# Fitting a nanobody to a Chitinophagaceae transporter

How does a binder grip a surface with so few large side chains? The site on this Chitinophagaceae transporter combines alanine-rich helices, proline-containing loops and a stretch of strand. A nanobody must cover the small nonpolar groups while accommodating the polar atoms among them. All structures and binding effects here are computed estimates that only experiments could confirm.

Target sequence: MTIKKLIPVLMITGAIAMTMPSCKSKVADTDVKAKVEAVMIPGVTVDVKDGVVTLNGAVTSDADKASAEAAVKALDEKSGVKSVVNNITVAAPAPPPPASVTTTLDAATQQKVNDGLKDIKGVTVTYTVDPATNKDKAVVSGEVTKADRVKIMQILASAKVKSDVSNLKDKK

Starting nanobody: QVQLQESGGGLVQAGGSLRLSCAASGNPEALLAMGWYRQAPGKEREFVAAITWGGGAAYADSVKGRFTISRDNAKNTVYLQMNSLKPEDTAVYYCASFRYGYWGQGTQVTVSS

The two are predicted to dock like this:
Amino acid sequence: MTIKKLIPVLMITGAIAMTMPSCKSKVADTDVKAKVEAVMIPGVTVDVKDGVVTLNGAVTSDADKASAEAAVKALDEKSGVKSVVNNITVAAPAPPPPASVTTTLDAATQQKVNDGLKDIKGVTVTYTVDPATNKDKAVVSGEVTKADRVKIMQILASAKVKSDVSNLKDKK
Amino acid sequence: QVQLQESGGGLVQAGGSLRLSCAASGNPEALLAMGWYRQAPGKEREFVAAITWGGGAAYADSVKGRFTISRDNAKNTVYLQMNSLKPEDTAVYYCASFRYGYWGQGTQVTVSS
Repeated sequence: MTIKKLIPVLMITGAIAMTMPSCKSKVADTDVKAKVEAVMIPGVTVDVKDGVVTLNGAVTSDADKASAEAAVKALDEKSGVKSVVNNITVAAPAPPPPASVTTTLDAATQQKVNDGLKDIKGVTVTYTVDPATNKDKAVVSGEVTKADRVKIMQILASAKVKSDVSNLKDKK
Repeated sequence: QVQLQESGGGLVQAGGSLRLSCAASGNPEALLAMGWYRQAPGKEREFVAAITWGGGAAYADSVKGRFTISRDNAKNTVYLQMNSLKPEDTAVYYCASFRYGYWGQGTQVTVSS
């Protein structure tokens, strides 16, 4: 309902003076559309009729909505753009369905390891994928006591996580 | 069909930094708009950041100034640089494709006090 009210107002304002003598054969709407699409953000569809560019779709911020319109207006007058109708909506994107499990350590295992280690001062963990083998590992670094090193190694072993502890140093 | 693979999650202390990566493959149109979402325990997924093929970036208010999203189109990879991390940033972070509704399996970020 709100979208329909905006469209009529913009059409009335934008159409008053400039559409009639256009040399449509000079800049075709398909050429205008191609130029606009070259500068357009994803999630936005572009429709062009008689040099009037209509932007539809959804983005996740008012800044993106404004940037999409600004990108079209930044095209020079030779582009064939007469006016811009910005029908873009701003909404949080719908959550996509969960993807299939990949070769990485799953987030539940990472969370379990992180929860076991979070009270140990001086330890940092990063979960990486080795590009040569596509195998996940926990890269453990920082500076910890010898007692805490034993605890870290026990947690990693119990979670059956491949790890690289070469940058984990002993603290006095 | 799109495959998204996150990496770079981990455990850091408050004030620390992590850099998340999302390697994407499959349908080229799915690579045009990529983003990051996060879900803390007991909470709904929330938007974090998004980037378009043209480089336009958008951020949730809670991460503006601390997080930077970027992309390397030659590698089809999107990055989230997370600086000045706070315990409330603790969550599973998901890479997502806007156009086709694909998510990665997630990577855990834990920020300890």

Numbering runs sequentially along each chain, without an antibody scheme. At the start, nanobody framework residues G8, G9 and L11 form backbone hydrogen bonds with target Y127 and V125, while A33 and T52 rest on target P42 and I41. Every mutation is in the nanobody, and each mutant is compared with the parent, the best design so far.

## T52→Y

Q: How does T52→Y alter the interaction?

A: The predicted interaction is diminished. T52, in CDR2, packs against target I41. With tyrosine, no reliable pose emerges, perhaps because the ring needs more room. The parent stays.

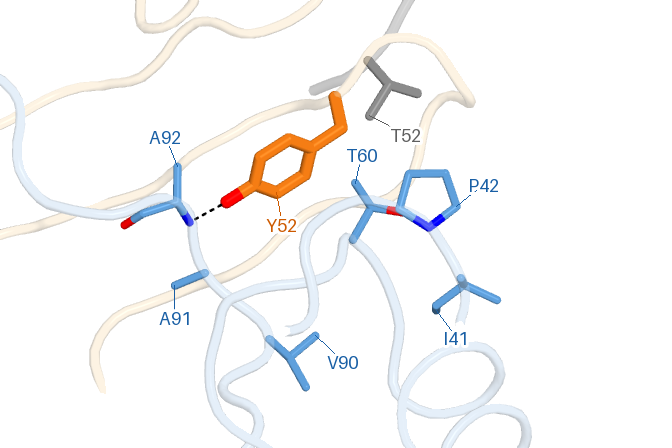
T52→Y near target I41 and P42, with the old side chain gray, the new one orange and target residues blue. These views use one predicted model apiece and draw its polar contacts as dashes; the description keeps to bonds found in a majority of the models.

## A50→L

Q: What's the likely effect of A50→L?

A: Likely a gain in binding. Alanine at this CDR2 position has no steady partner, whereas leucine reaches target A71, plausibly covering exposed nonpolar helix surface. The pose shifts: nanobody L32, A33 and Y37 gain contacts with target A38, V39 and A63, while A33 leaves P42 and T52 leaves I41. This becomes the parent.

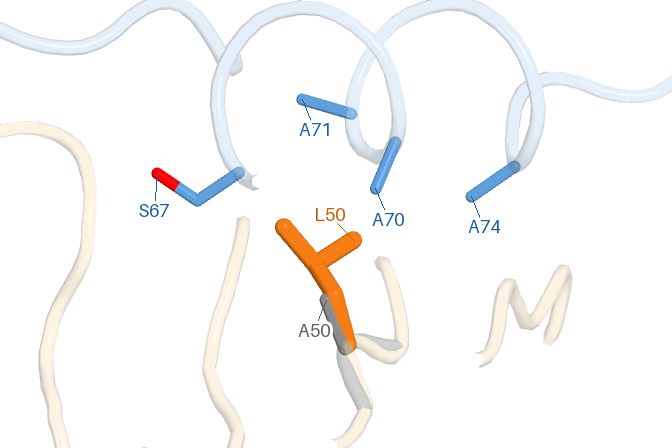
A50→L near target A70 and A71, with the old binder laid onto the new pose.

## R99→T

Q: Is R99→T expected to enhance or reduce affinity?

A: It is expected to reduce it sharply. R99, in CDR3, lies against target A38 and hydrogen-bonds to its backbone. Threonine, probably too short to do the same, gives no dependable pose and is dropped.

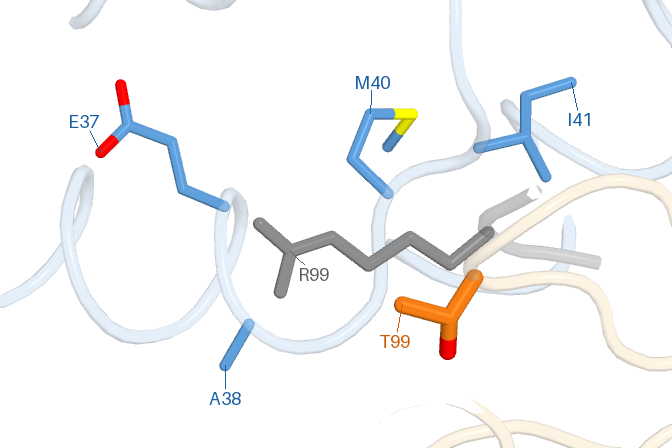
R99→T near target E37 and A38.

## R99→Y

Q: Is the R99→Y mutant likely to gain or lose affinity?

A: It is likely to lose a great deal. Tyrosine can donate a hydrogen bond, but its rigid ring may be unable to follow arginine's path to target A38. The pose becomes uncertain, and arginine stays.

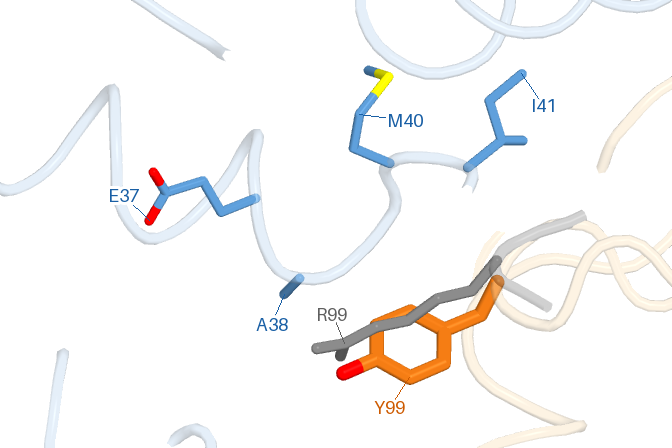
R99→Y beside target A38 and M40.

## A58→I

Q: What does A58→I do to the interaction?

A: It greatly weakens the predicted interaction. A58, in CDR2, sits against target A70 and A74. Isoleucine yields no convincing pose, suggesting too little space for a branched side chain. Alanine stays.

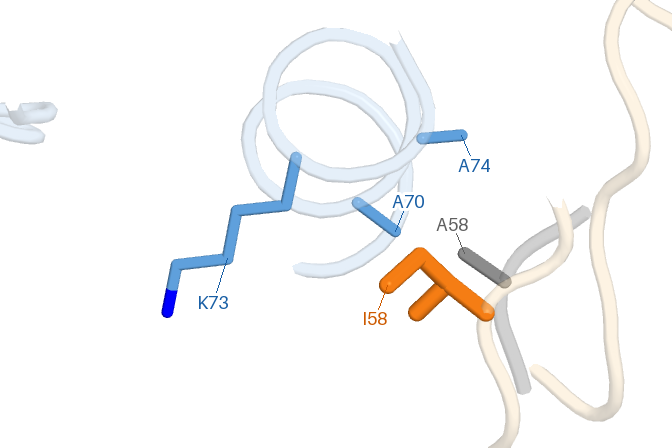
A58→I near target A70, K73 and A74.

## R99→L

Q: What effect is R99→L likely to have?

A: Likely a large loss in binding. Leucine is nonpolar like arginine's stem, but lacks the charged tip that can bond to target A38. No pose is well supported, and the parent stands.

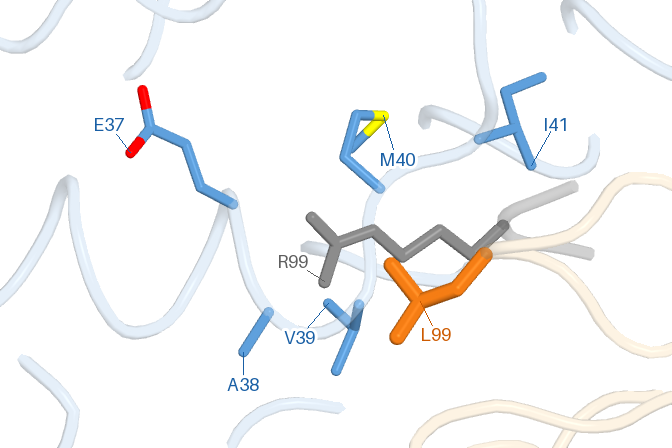
R99→L near target A38 and V39.

## T52→S

Q: Should T52→S raise or lower affinity?

A: It is expected to lower it. In this parent, T52 packs against target A74, which serine only grazes. The missing methyl group probably matters, and the mutant is discarded.

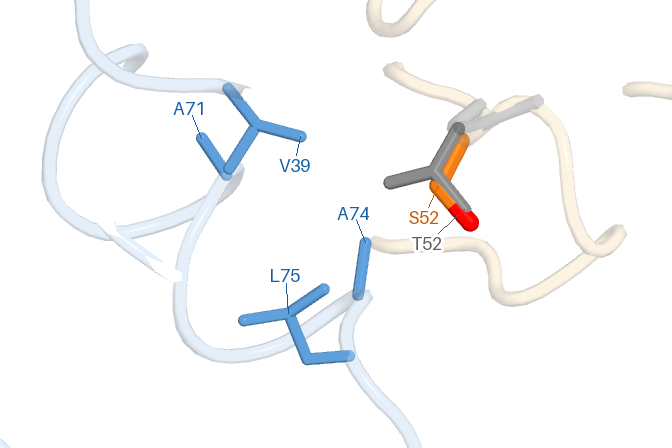
T52→S near target V39 and A74.

## L32→F

Q: Does L32→F stand to gain or lose affinity?

A: Likely neither; affinity probably holds. Both side chains at this CDR1 position rest on target A38, so the larger ring appears to add little. Leucine stays.

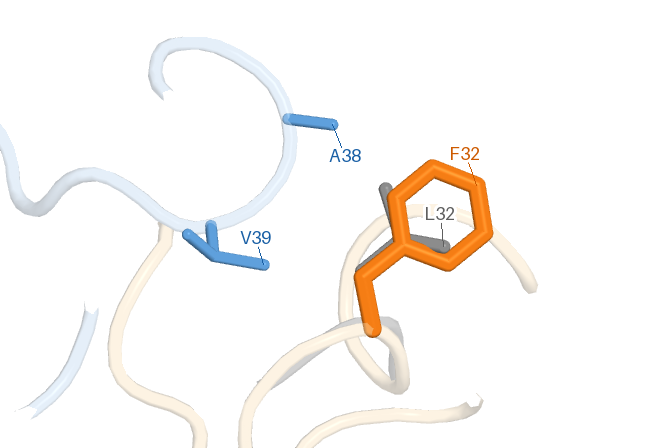
L32→F beside target A38 and V39.

## T52→V

Q: How does T52→V change the interaction?

A: The modelled interaction is enhanced. Valine keeps the contact with target A74 and adds V39, while nanobody L50 now also reaches A70. Replacing threonine's hydroxyl with a methyl preserves the shape and probably suits these nonpolar neighbors better. This becomes the parent.

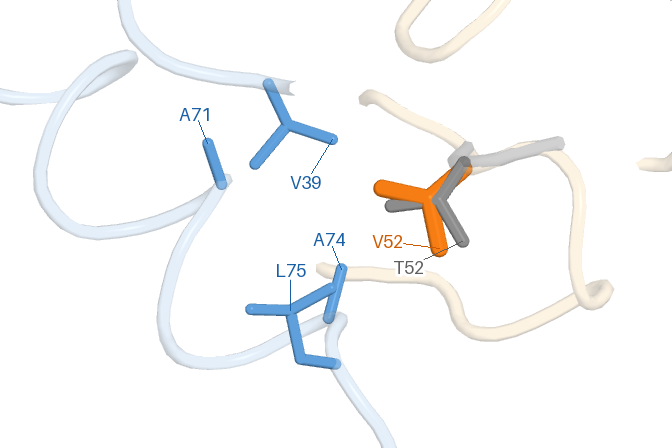
T52→V near target V39, A71 and A74.

## L50→A

Q: What's the likely result of L50→A?

A: Likely a large loss in binding. Reverting removes the side chain that covers target A70 and A71, and no reliable pose remains. Leucine's reach seems important, and it is retained.

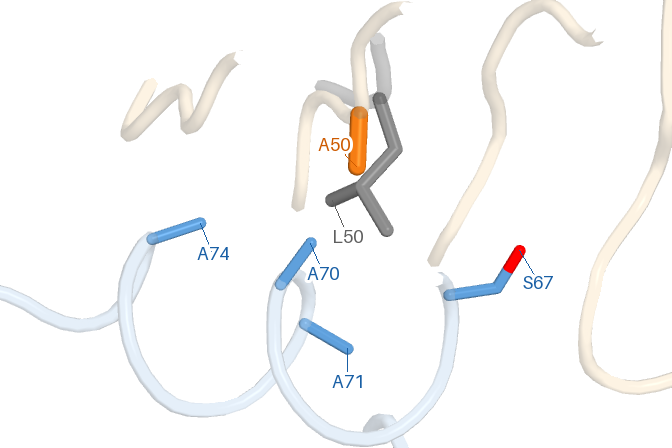
L50→A near target A70 and A71.

## L50→D

Q: Is L50→D expected to be affinity-enhancing or affinity-reducing?

A: Expected to be strongly reducing, with no trustworthy pose. Aspartate would put a charge against target A70 and A71, whose methyl groups cannot compensate for lost hydration. Leucine stays.

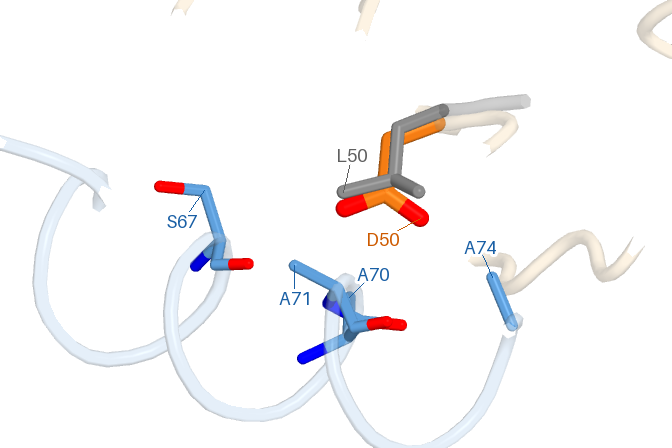
L50→D near target A70 and A71, with the mutant laid onto the parent's pose.

## G101→R

Q: Is G101→R likely to gain or lose affinity?

A: Likely neither. Glycine in CDR3 only brushes target P42 and P97. Arginine packs against P42, and nanobody W103 picks up target P98, but these contacts bring no clear predicted benefit. The parent is unchanged.

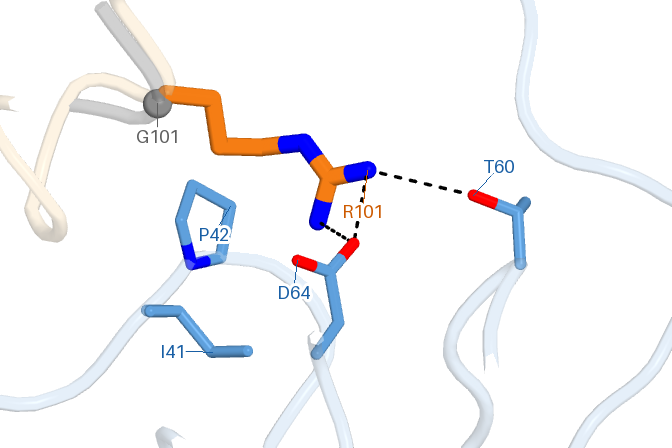
G101→R near target P42, T60 and D64.

## W53→R/Y100→I/G101→R

Q: How does W53→R/Y100→I/G101→R alter the interaction?

A: The predicted interaction is enhanced. Position 53 in CDR2 has no steady partner before or after, and position 100 in CDR3 still just grazes target P42. R101 packs against P42, now with a hydrogen bond to target T60 and a salt bridge to D64, while nanobody F98 loses target I41.

The charge pairing may help, but G101→R alone changed little, so no single mutation can take the credit. All three enter the parent.

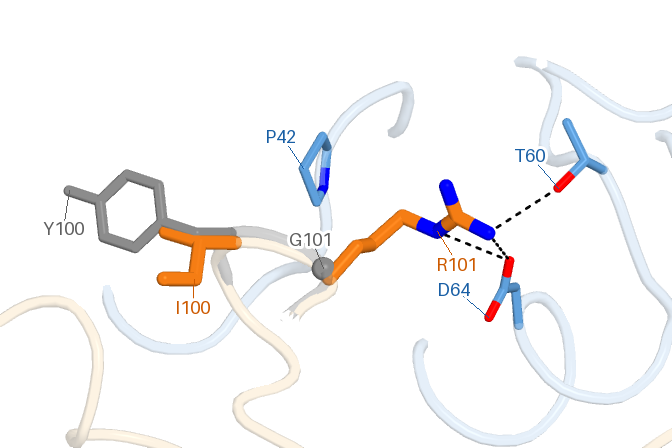
Y100→I and G101→R near target P42, T60 and D64.

## V52→Q/F98→Y/R99→M

Q: What's the likely effect of V52→Q/F98→Y/R99→M?

A: Likely a large loss in binding. Q52 keeps target V39 and A74 and adds a hydrogen bond to the A71 backbone. Y98, in CDR3, rests on target S67 as phenylalanine did. M99 packs against V39, where arginine lightly touched target E37, A38 and M40 through P42.

Elsewhere, nanobody R45 loses its salt bridge to target D64, Y37 loses S67, and R101 loses P42. These losses may outweigh the gains, but blame cannot be assigned to one mutation. None is kept.

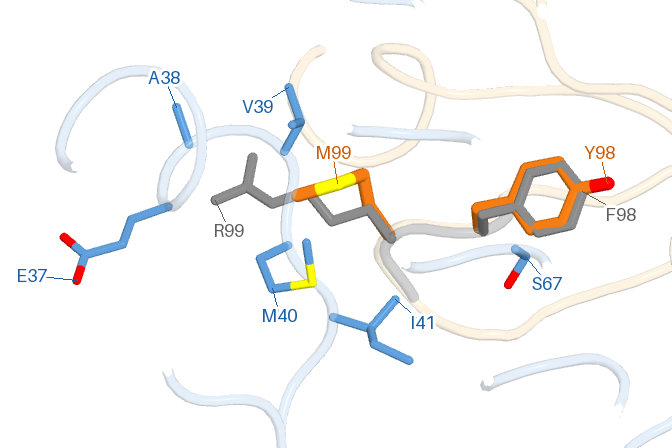
F98→Y and R99→M near target A38, V39 and S67.

## R99→W

Q: Should R99→W strengthen or weaken binding?

A: It is expected to weaken it greatly, leaving no dependable pose. Arginine only skims target A38 and its neighbors in this parent, so the contacts do not explain so large an effect. Its charge or flexibility may matter, and it stays.

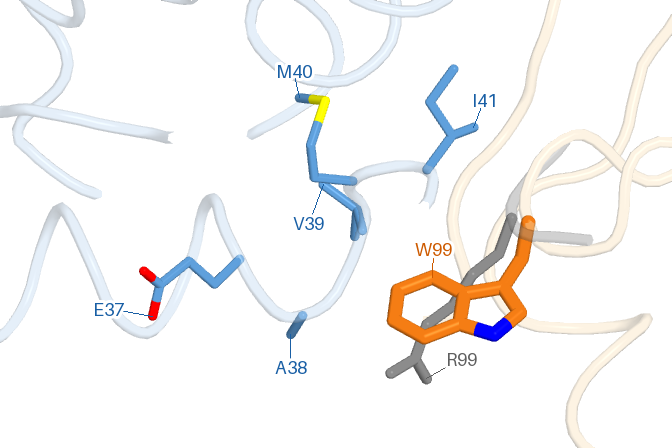
R99→W near target E37, A38 and M40.

## G56→K

Q: Is the G56→K mutant likely to gain or lose affinity?

A: Likely to gain. Glycine in CDR2 hardly reaches target A74. K56 packs against A74 and L75 and forms a backbone-to-backbone hydrogen bond with A74. With no salt bridge seen, the benefit plausibly comes from lysine's hydrocarbon stem and the loop's placement. This becomes the parent.

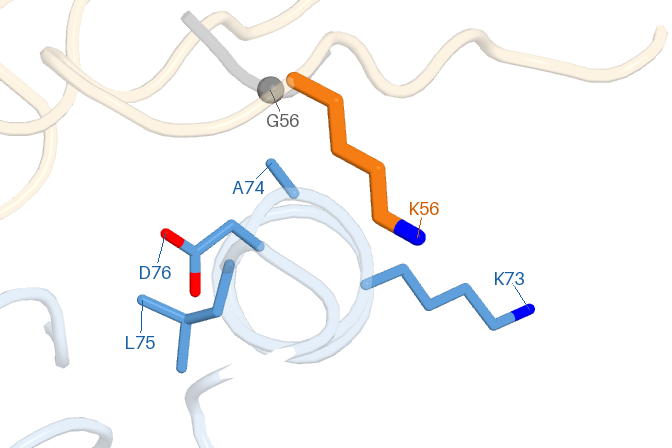
G56→K near target A74, L75 and D76.

## F98→Y

Q: How does F98→Y affect the interaction?

A: The predicted interaction is diminished. Tyrosine keeps target S67, adds I41, A68 and A71, and hydrogen-bonds to the S67 and A68 backbone. The extra contacts do not explain the decline, though burying a hydroxyl may cost more than it returns. Phenylalanine stays.

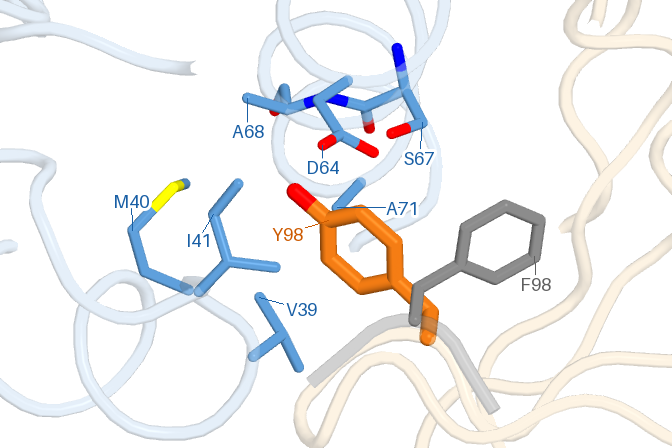
F98→Y near target I41, S67, A68 and A71.

## The final design

The best design carries A50→L/T52→V/W53→R/G56→K/Y100→I/G101→R. It is predicted to bind far better than the starting nanobody, with a confidently modelled interface.

Final nanobody: QVQLQESGGGLVQAGGSLRLSCAASGNPEALLAMGWYRQAPGKEREFVALIVRGGKAAYADSVKGRFTISRDNAKNTVYLQMNSLKPEDTAVYYCASFRIRYWGQGTQVTVSS

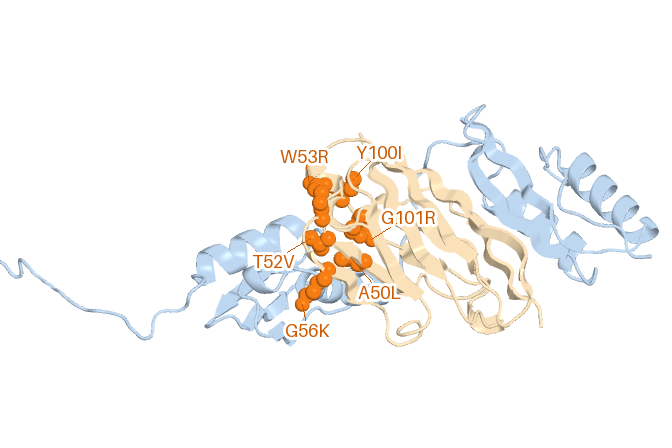
The final complex, with the target pale blue, the nanobody pale orange and side chains that differ from the start as orange spheres.

## What this target wants

The predictions favor closely fitted nonpolar groups over target V39, A70, A71 and A74: leucine at nanobody position 50, valine at 52 and a small alanine at 58. K56 extends that coverage to target L75. In CDR3, they favor phenylalanine at 98 and arginine at 99, where every replacement fares poorly.

Nanobody Y37, R45 and R101 supply polar partners for target D64, although R101 helps only as part of a combination. The framework contributes backbone bonds to target V125 and Y127 and further hydrogen bonds to Q110 and N114; no mutant tests these.

The predictions argue against shrinking position 50 or making it acidic, placing serine or tyrosine at 52, crowding 58, or adding a hydroxyl at 98. Additional contacts alone do not ensure better predicted binding.